Editing a nanobody against a Bacteroidales polyketide cyclase

The target is a polyketide cyclase from Bacteroidales, possibly a single domain of the protein: MDKQIKSTICATLNCNIQTVWKVVTSLNDYSWRSDIVSISFSDKRHFTERNSDDIITHFIVRVFEPYSQYSFDLDNKNLYGTWTGYFKQVDTKTEIKFIEMISVKKWWLYPFAKWYLKKQQKQYVSDLQRKCERYE

The starting binder is a nanobody of 118 residues: QVQLQESGGGLVQAGGSLRLSCAASGTTSSIDVMGWYRQAPGKERELVAGIPSDGNTIYADSVKSRFTISRDNAKNTVYLQMNSLKPEDTAVYYCAAIIFASGPRQYWGQGTQVTVSS

Structure prediction before any mutation:
């Protein structure tokens, strides 16, 4: 019924893996994200993001393997699915691979969902690259 | 709140052409996708064509090579050139706008009737 769309982005970041891991997994420091206003959490496994348009996305962490893999379920009024991040130290840099597997709740969204996911992934990685450059 | 105003529908003989227009107003945000959907009597609303602001156009298979979508971002206006019209193209055509931001929102126009007679 719900068709699933997969979108993957790979990049090499000019930060060591400890820094990248801390930035990606922090629930307290999200100022580097251009697309959200706040994060609220009751514990490290459950959190929500509010964006500038007041859309609330709920997250449940499924995998937390430091410096290797971070994965969570996500759900909001328009879509749901999983996000998985893989991390690998290569010399002084970090290679990342972020995968989203998303089902859309709105039929009119499906034809454009892959374009949307790719655009969102590019913005996220661009924000992350910018944050890493400020530490290095 | 986005408001969409369609124009250009009407009655045309098979083999003829029509050009639909849709202007968007009432938004401070960039519109990520503009497009056209249609609904024939007794059928579900379906995608006809869509044009992302910086991506490839998407067409339904049934209209490829016959319909052309285009967009004037400065005017927030989308156009659908419909050539070689067939009776099965008869439907209400709805303009659509999608703003993705952090969560997708869809806006619809009121629709314009296209009737293709044989």
């Amino acid at each position: 019924m719900d068709k699933q769309i997969k979108s993957t982005i790979c990049a090499t970041l000019n930060c060591n893996i400890q820094t990248v891991w801390k930035v990606v997994t922090s629930l307290n420091d999200y100022s580097w994200r251009s697309d959200i206003v706040s994060i609220s959490f009751s514990d490290k496994r459950h959190f929500t993001e509010r964006n500038s348009d007041d859309i609330i996305t709920h997250f449940i962490v499924r995998v937390f393997e430091p410096y290797s893999q971070y994965s969570f379920d996500l759900d909001n009024k328009n879509l749901y699915g999983t996000w998985t991040g893989y991390f690998k130290q290569v010399d002084t840099k970090t290679e990342i691979k972020f995968i989203e597997m998303i089902s859309v709740k709105k039929w009119w969204l499906y034809p454009f969902a892959k374009w949307y996911l790719k655009k969102q992934q590019k913005q996220y990685v661009s924000d992350l690259q910018r944050k890493c450059e400020r530490y290095e | 709140q986005v408001q969409l105003q369609e124009s250009g529908g009407g009655l045309v003989q098979a083999g003829g052409s029509l050009r639909l227009s849709c202007a968007a107003s009432g938004t401070t945000s960039s519109i990520d996708v503009m497009g056209w959907y249609r609904q024939a009597p007794g059928k579900e609303r379906e995608l006809v064509a869509g044009i992302p602001s910086d991506g490839n156009t998407i067409y339904a298979d049934s209209v490829k090579s016959r319909f052309t979508i285009s967009r004037d971002n400065a005017k927030n206006t989308v156009y659908l050139q419909m050539n070689s019209l067939k009776p099965e193209d008869t439907a209400v055509y709805y303009c659509a706008a999608i703003i993705f931001a952090s969560g997708p929102r869809q806006y619809w126009g009121q629709g314009t009737q296209v009737t293709v007679s044989s």

The site centers on a largely aromatic stretch of the target: W107, W108, L109, W115, Y116, K119 and Q120 in helices, with P111 and F112 in a loop between them. Beside it lie N51 and I55 in strands and S52, D53 and N78 in loops. At the start, the binder's framework meets target W107, W108, P111 and F112, CDR1 and CDR2 gather around F112 and W115, and CDR3 reaches from the aromatic stretch to N51 and N78. Residues are numbered sequentially along each chain, without an antibody numbering scheme.

All structures and binding effects here are computed, and none has been measured. Each step edits the incumbent, meaning the best design so far, and is compared with it.

If S102T is made in CDR3, the binder is predicted to bind about equally well. The serine hydrogen bonds to the backbone of target D35, lies against N51 and uses its own backbone to bond to Y116. Threonine keeps the hydroxyl and adds a methyl group, yet loses these contacts and only grazes target D53. That this costs so little suggests the serine's starting contacts are dispensable. The incumbent keeps S102.

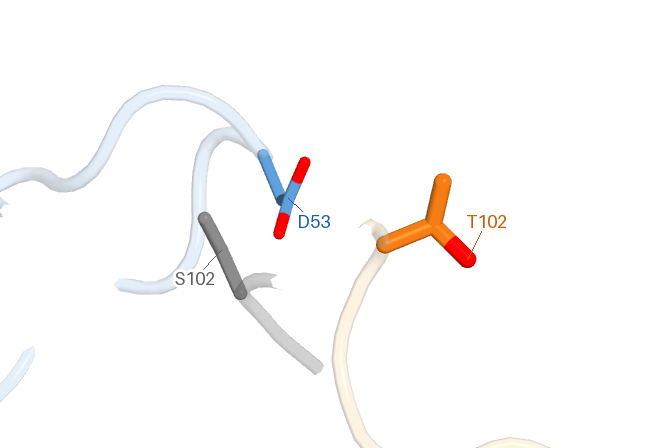
S102T near target D53, with the old binder laid onto the new pose; in the close-ups the old side chain is gray, the new one orange and target residues blue. The close-ups each come from a single predicted structure, whose polar contacts are dashed; only those that persist from model to model count as bonds in the text.

Predicted binding after D32E, in CDR1, is on par with the incumbent's. The aspartate rests against target W115 and forms a salt bridge with K119. Glutamate, one carbon longer, retains the charge and the W115 contact but gives up the bridge, so that exact pairing seems to add little. D32 stays.

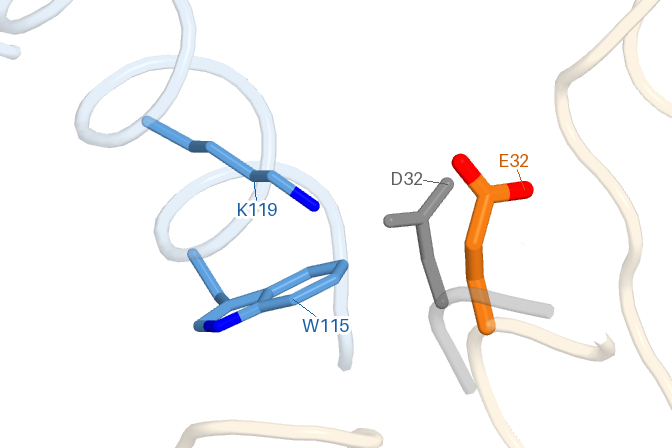
D32E with target W115 and K119.

Q106V, in CDR3, probably makes a far better binder, according to the prediction. Both glutamine and valine lie against target W108. Elsewhere, binder F100 trades target L109 for K119, and binder S102 gains a hydrogen bond to target S52. A compact, nonpolar side chain plausibly suits the tryptophan ring better than a flexible amide does, and it may also help settle the loop. This variant becomes the incumbent.

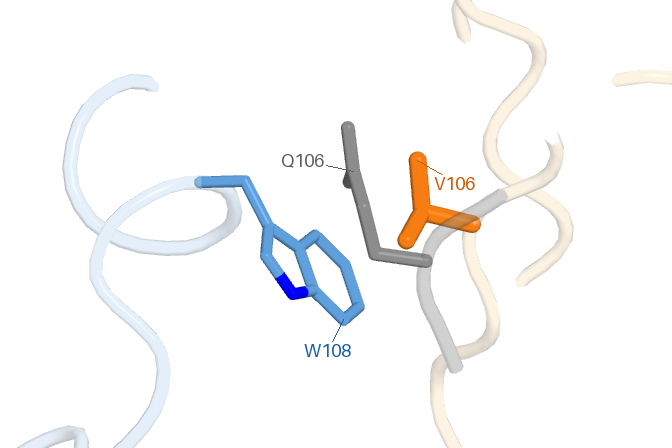
Q106V with target W108.

The D32L edit decreases the binder's predicted affinity. Leucine touches target W115 and K119 but cannot form the aspartate's salt bridge. Binder D54 pairs with K119 instead and stops packing against W115, while binder F100 loses K119. Since glutamate was tolerated without a bridge, the likelier lesson is that an acidic side chain suits this spot beside the lysine better than a hydrocarbon does. The edit is dropped.

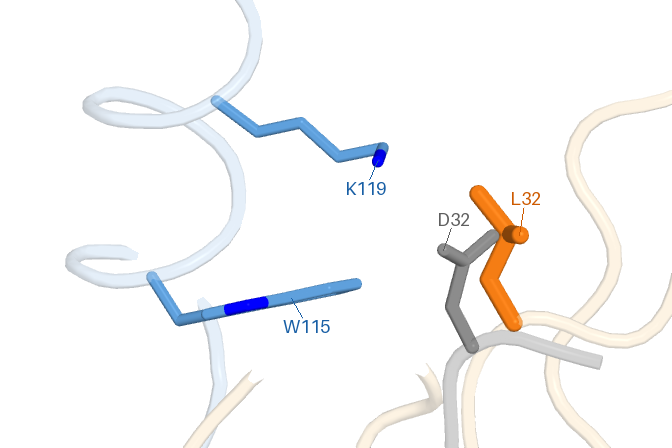
D32L with target W115 and K119.

Consider V33N in CDR1, which is expected to worsen binding. Asparagine touches target F112 and W115 just as valine does, but it places a polar amide between aromatic rings that offer little in return for the water it sheds. The neighbors shift as well: binder L47 and I58 lose F112, and binder D54 loses its hydrogen bond to W115. New contacts from binder I58 to P111 and from F100 to L109 and F112 apparently do not compensate. V33 remains.

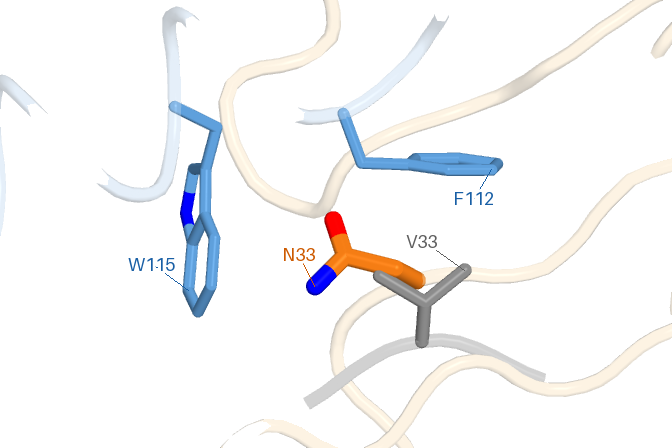
V33N with target F112 and W115.

With I58M in CDR2, the binder is predicted to hold the target about as well as before. Isoleucine sits against target F112, and the longer methionine reaches both F112 and P111. Either hydrophobic side chain seems adequate, and an extra contact need not bring a gain. The incumbent is unchanged.

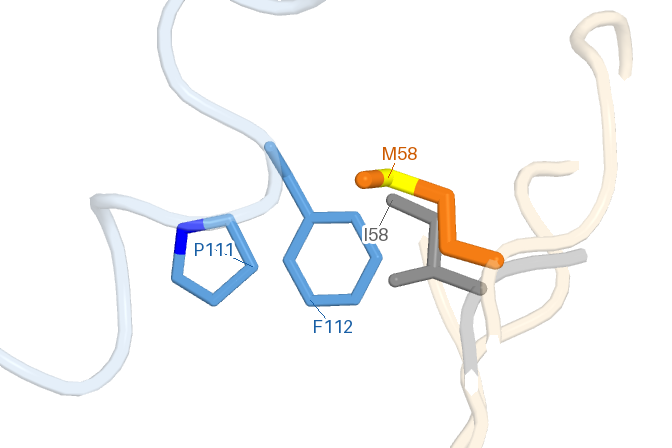
I58M with target P111 and F112.

Modelled binding after G103R, in CDR3, is worse than the incumbent's. The glycine merely brushes target N51, I55 and Y116, whereas arginine lies against D53 and I55, with no salt bridge to the aspartate. Binder F100 slips from K119 back to L109. Glycine may permit a turn or a close approach that a bulky residue disturbs. G103 is kept.

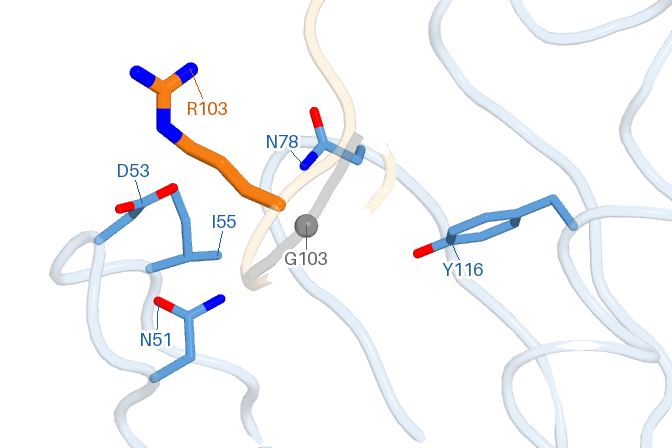
G103R with target N51, D53, I55, N78 and Y116.

F100E, also in CDR3, is computed to give a far worse binder. The phenylalanine nestles against target W115, Y116 and K119. With glutamate the complex cannot be placed reliably, so there are no new contacts to read. Replacing a ring with a charge in such aromatic surroundings is probably costly, even with a lysine nearby. The edit is discarded.

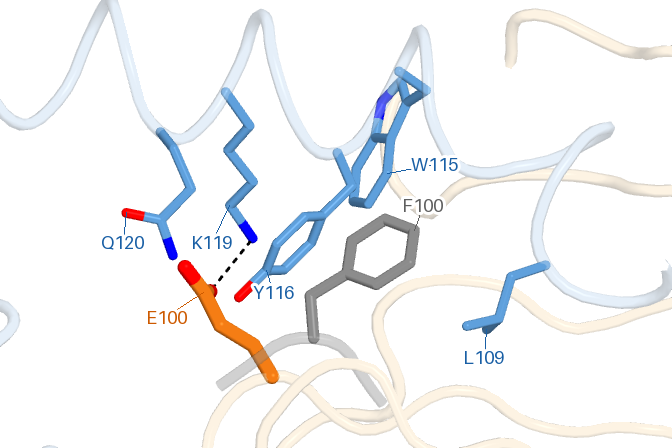
F100E with target L109, W115, Y116, K119 and Q120.

In CDR2, the P52K edit increases predicted affinity. Proline and lysine both contact target W115, and the only other change is that binder D54 loses its hydrogen bond to that tryptophan. The contacts therefore do not explain the gain, although a long, positively charged side chain can interact favorably with an aromatic face. K52 joins V106 in the new incumbent.

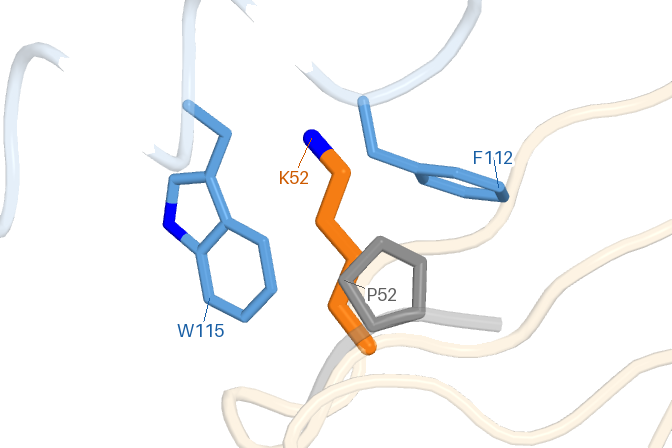
P52K with target F112 and W115.

Take R105Y in CDR3, which is predicted to weaken binding greatly. The arginine forms a salt bridge with target D53, while tyrosine has no charge to offer and leans on I55. Binder I98 also loses target W108, F100 loses K119, and S102 loses its bond to S52. These scattered losses suggest that the arginine helps position the whole loop. R105 stays.

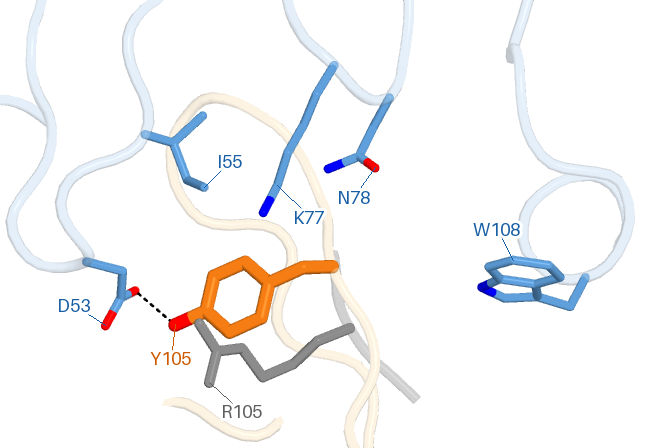
R105Y with target D53, I55, K77, N78 and W108.

If K52R and D54Q are made together in CDR2, the binder is expected to bind better. Arginine keeps the lysine's contact with target W115, whereas glutamine lacks the aspartate's contact there and finds no lasting partner. Binder N56 and I58 now meet W115, and the backbone of binder G103 bonds to target D53. The flat, charged end of arginine may suit the ring, or removing the acid may let the loop resettle, but neither edit is tested alone. Both are carried forward.

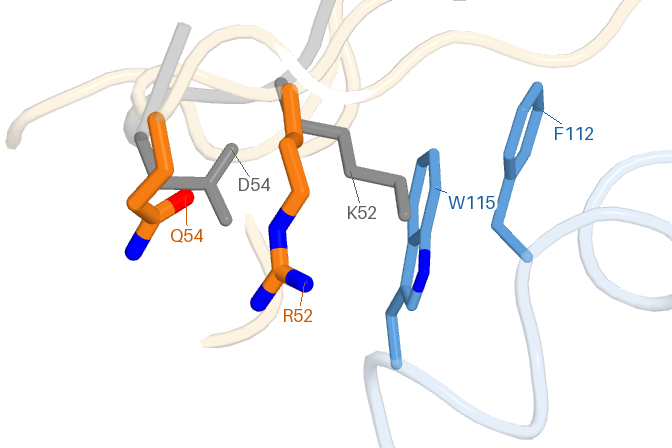
K52R and D54Q with target F112 and W115.

Predicted binding after F100M is far below the incumbent's. Methionine keeps target Y116 and picks up F112, but lets go of W115 and K119. Being hydrophobic is apparently not enough here, perhaps because a flexible chain cannot match the broad face of a ring. F100 is retained.

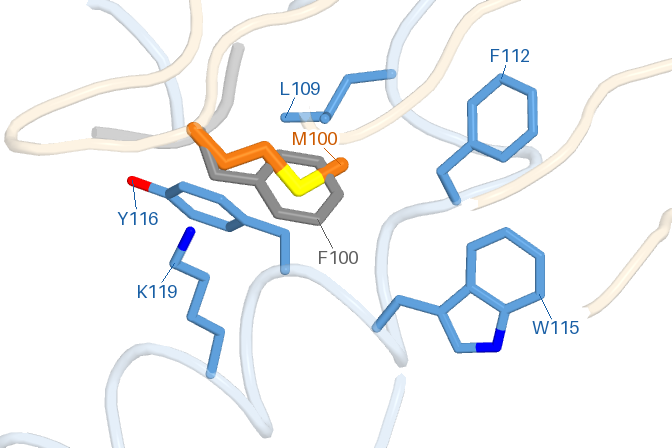
F100M with target L109, F112, W115, Y116 and K119.

R105S is probably a far worse binder in the model. The short serine loses the salt bridge and hardly reaches target D53 or I55. As with tyrosine, binder I98 leaves target W108 and S102 loses its bond to S52, and the G103 bond to D53 goes too. Binder D32, P104 and V106 gain contacts with target K119, N78 and L109, respectively. With large and small replacements both faring badly, the missing charge is the likely common cause. The incumbent stands.

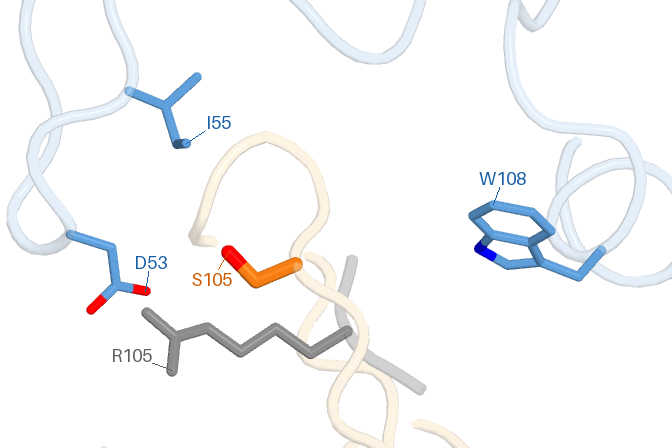
R105S with target D53, I55 and W108.

Combining G50S in CDR2 with R105G sharply decreases computed affinity. In the incumbent, G50 only skims target F112 and R105 pairs with D53; the variant yields no trustworthy pose. Losing the arginine could account for this, given the earlier steps, but the effect of G50S cannot be separated out. Neither edit is kept.

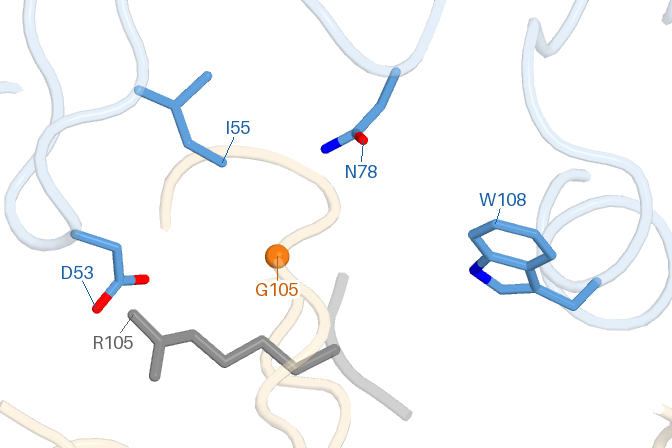
R105G with target D53, I55, N78 and W108.

Consider F100L, which is expected to make binding much worse. Leucine replaces the ring that meets target W115, Y116 and K119, and no dependable pose emerges. Together with glutamate and methionine, it points to a need for phenylalanine's size and flat shape. The incumbent keeps F100.

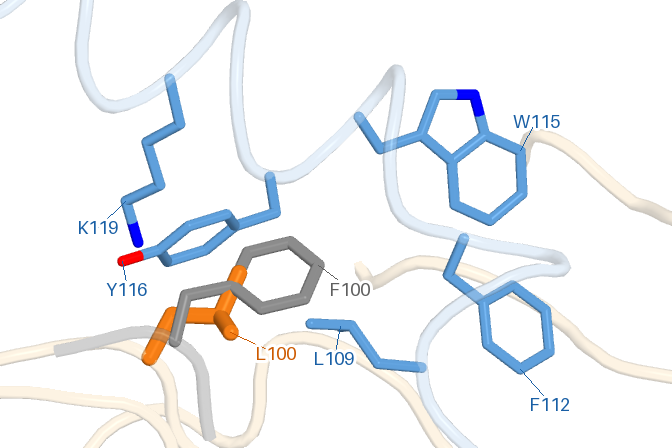
F100L, with the variant laid onto the earlier design's pose, near target L109, F112, W115, Y116 and K119.

If F100M and A101F are made together in CDR3, the binder is predicted to bind far worse. Methionine again touches target F112 and Y116 while losing W115 and K119. Alanine had only grazed target Q120, and the new phenylalanine only grazes S34, S52 and D53. Binder S102, G103 and R105 all lose their hold on D53. F100M already fares badly alone, and a ring next door does not rescue it. Both edits are dropped.

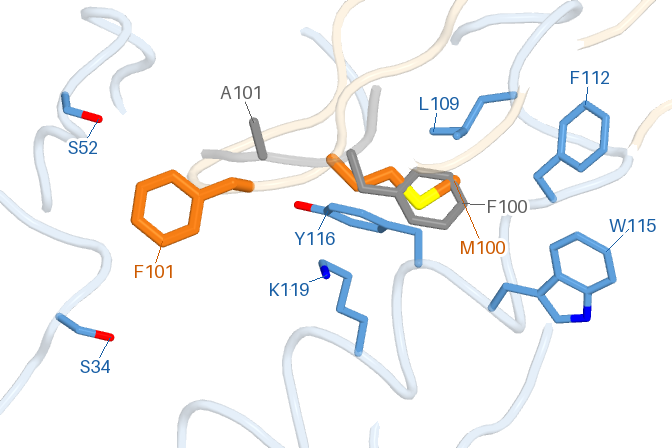
F100M and A101F with target S34, S52, L109, F112, W115, Y116 and K119.

The best design carries P52R, D54Q and Q106V, and it is predicted, with a confidently modelled interface, to bind far better than the start: QVQLQESGGGLVQAGGSLRLSCAASGTTSSIDVMGWYRQAPGKERELVAGIRSQGNTIYADSVKSRFTISRDNAKNTVYLQMNSLKPEDTAVYYCAAIIFASGPRVYWGQGTQVTVSS

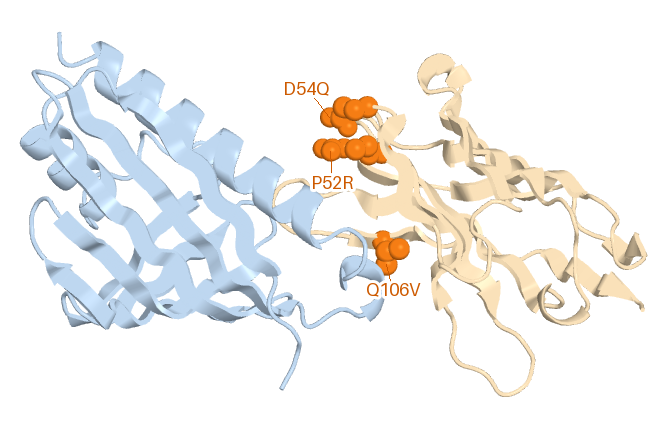
The whole final complex, with the target pale blue, the binder pale orange and the side chains that differ from the start shown as orange spheres.

Against this target, the predictions favor a binder that covers the aromatic stretch and ties CDR3 to target D53. The most sensitive binder positions tested are 100, which wants phenylalanine against W115, Y116 and K119, and 105, which wants arginine opposite D53. A compact hydrophobic residue is favored at 106, against target W108, and at 33, against F112 and W115. Position 52 prefers a long basic side chain beside W115, best as arginine paired with Q54. Position 32 suits an acid near K119, and 58 accepts isoleucine or methionine. Binder Y37, R45, L47, I98, P104 and W108 complete the modelled cover of the site, though none was varied.

The predictions argue against an acid or a nonaromatic side chain at 100, an uncharged residue at 105, a polar amide at 33 or 106, leucine at 32, and a bulky arginine in place of G103.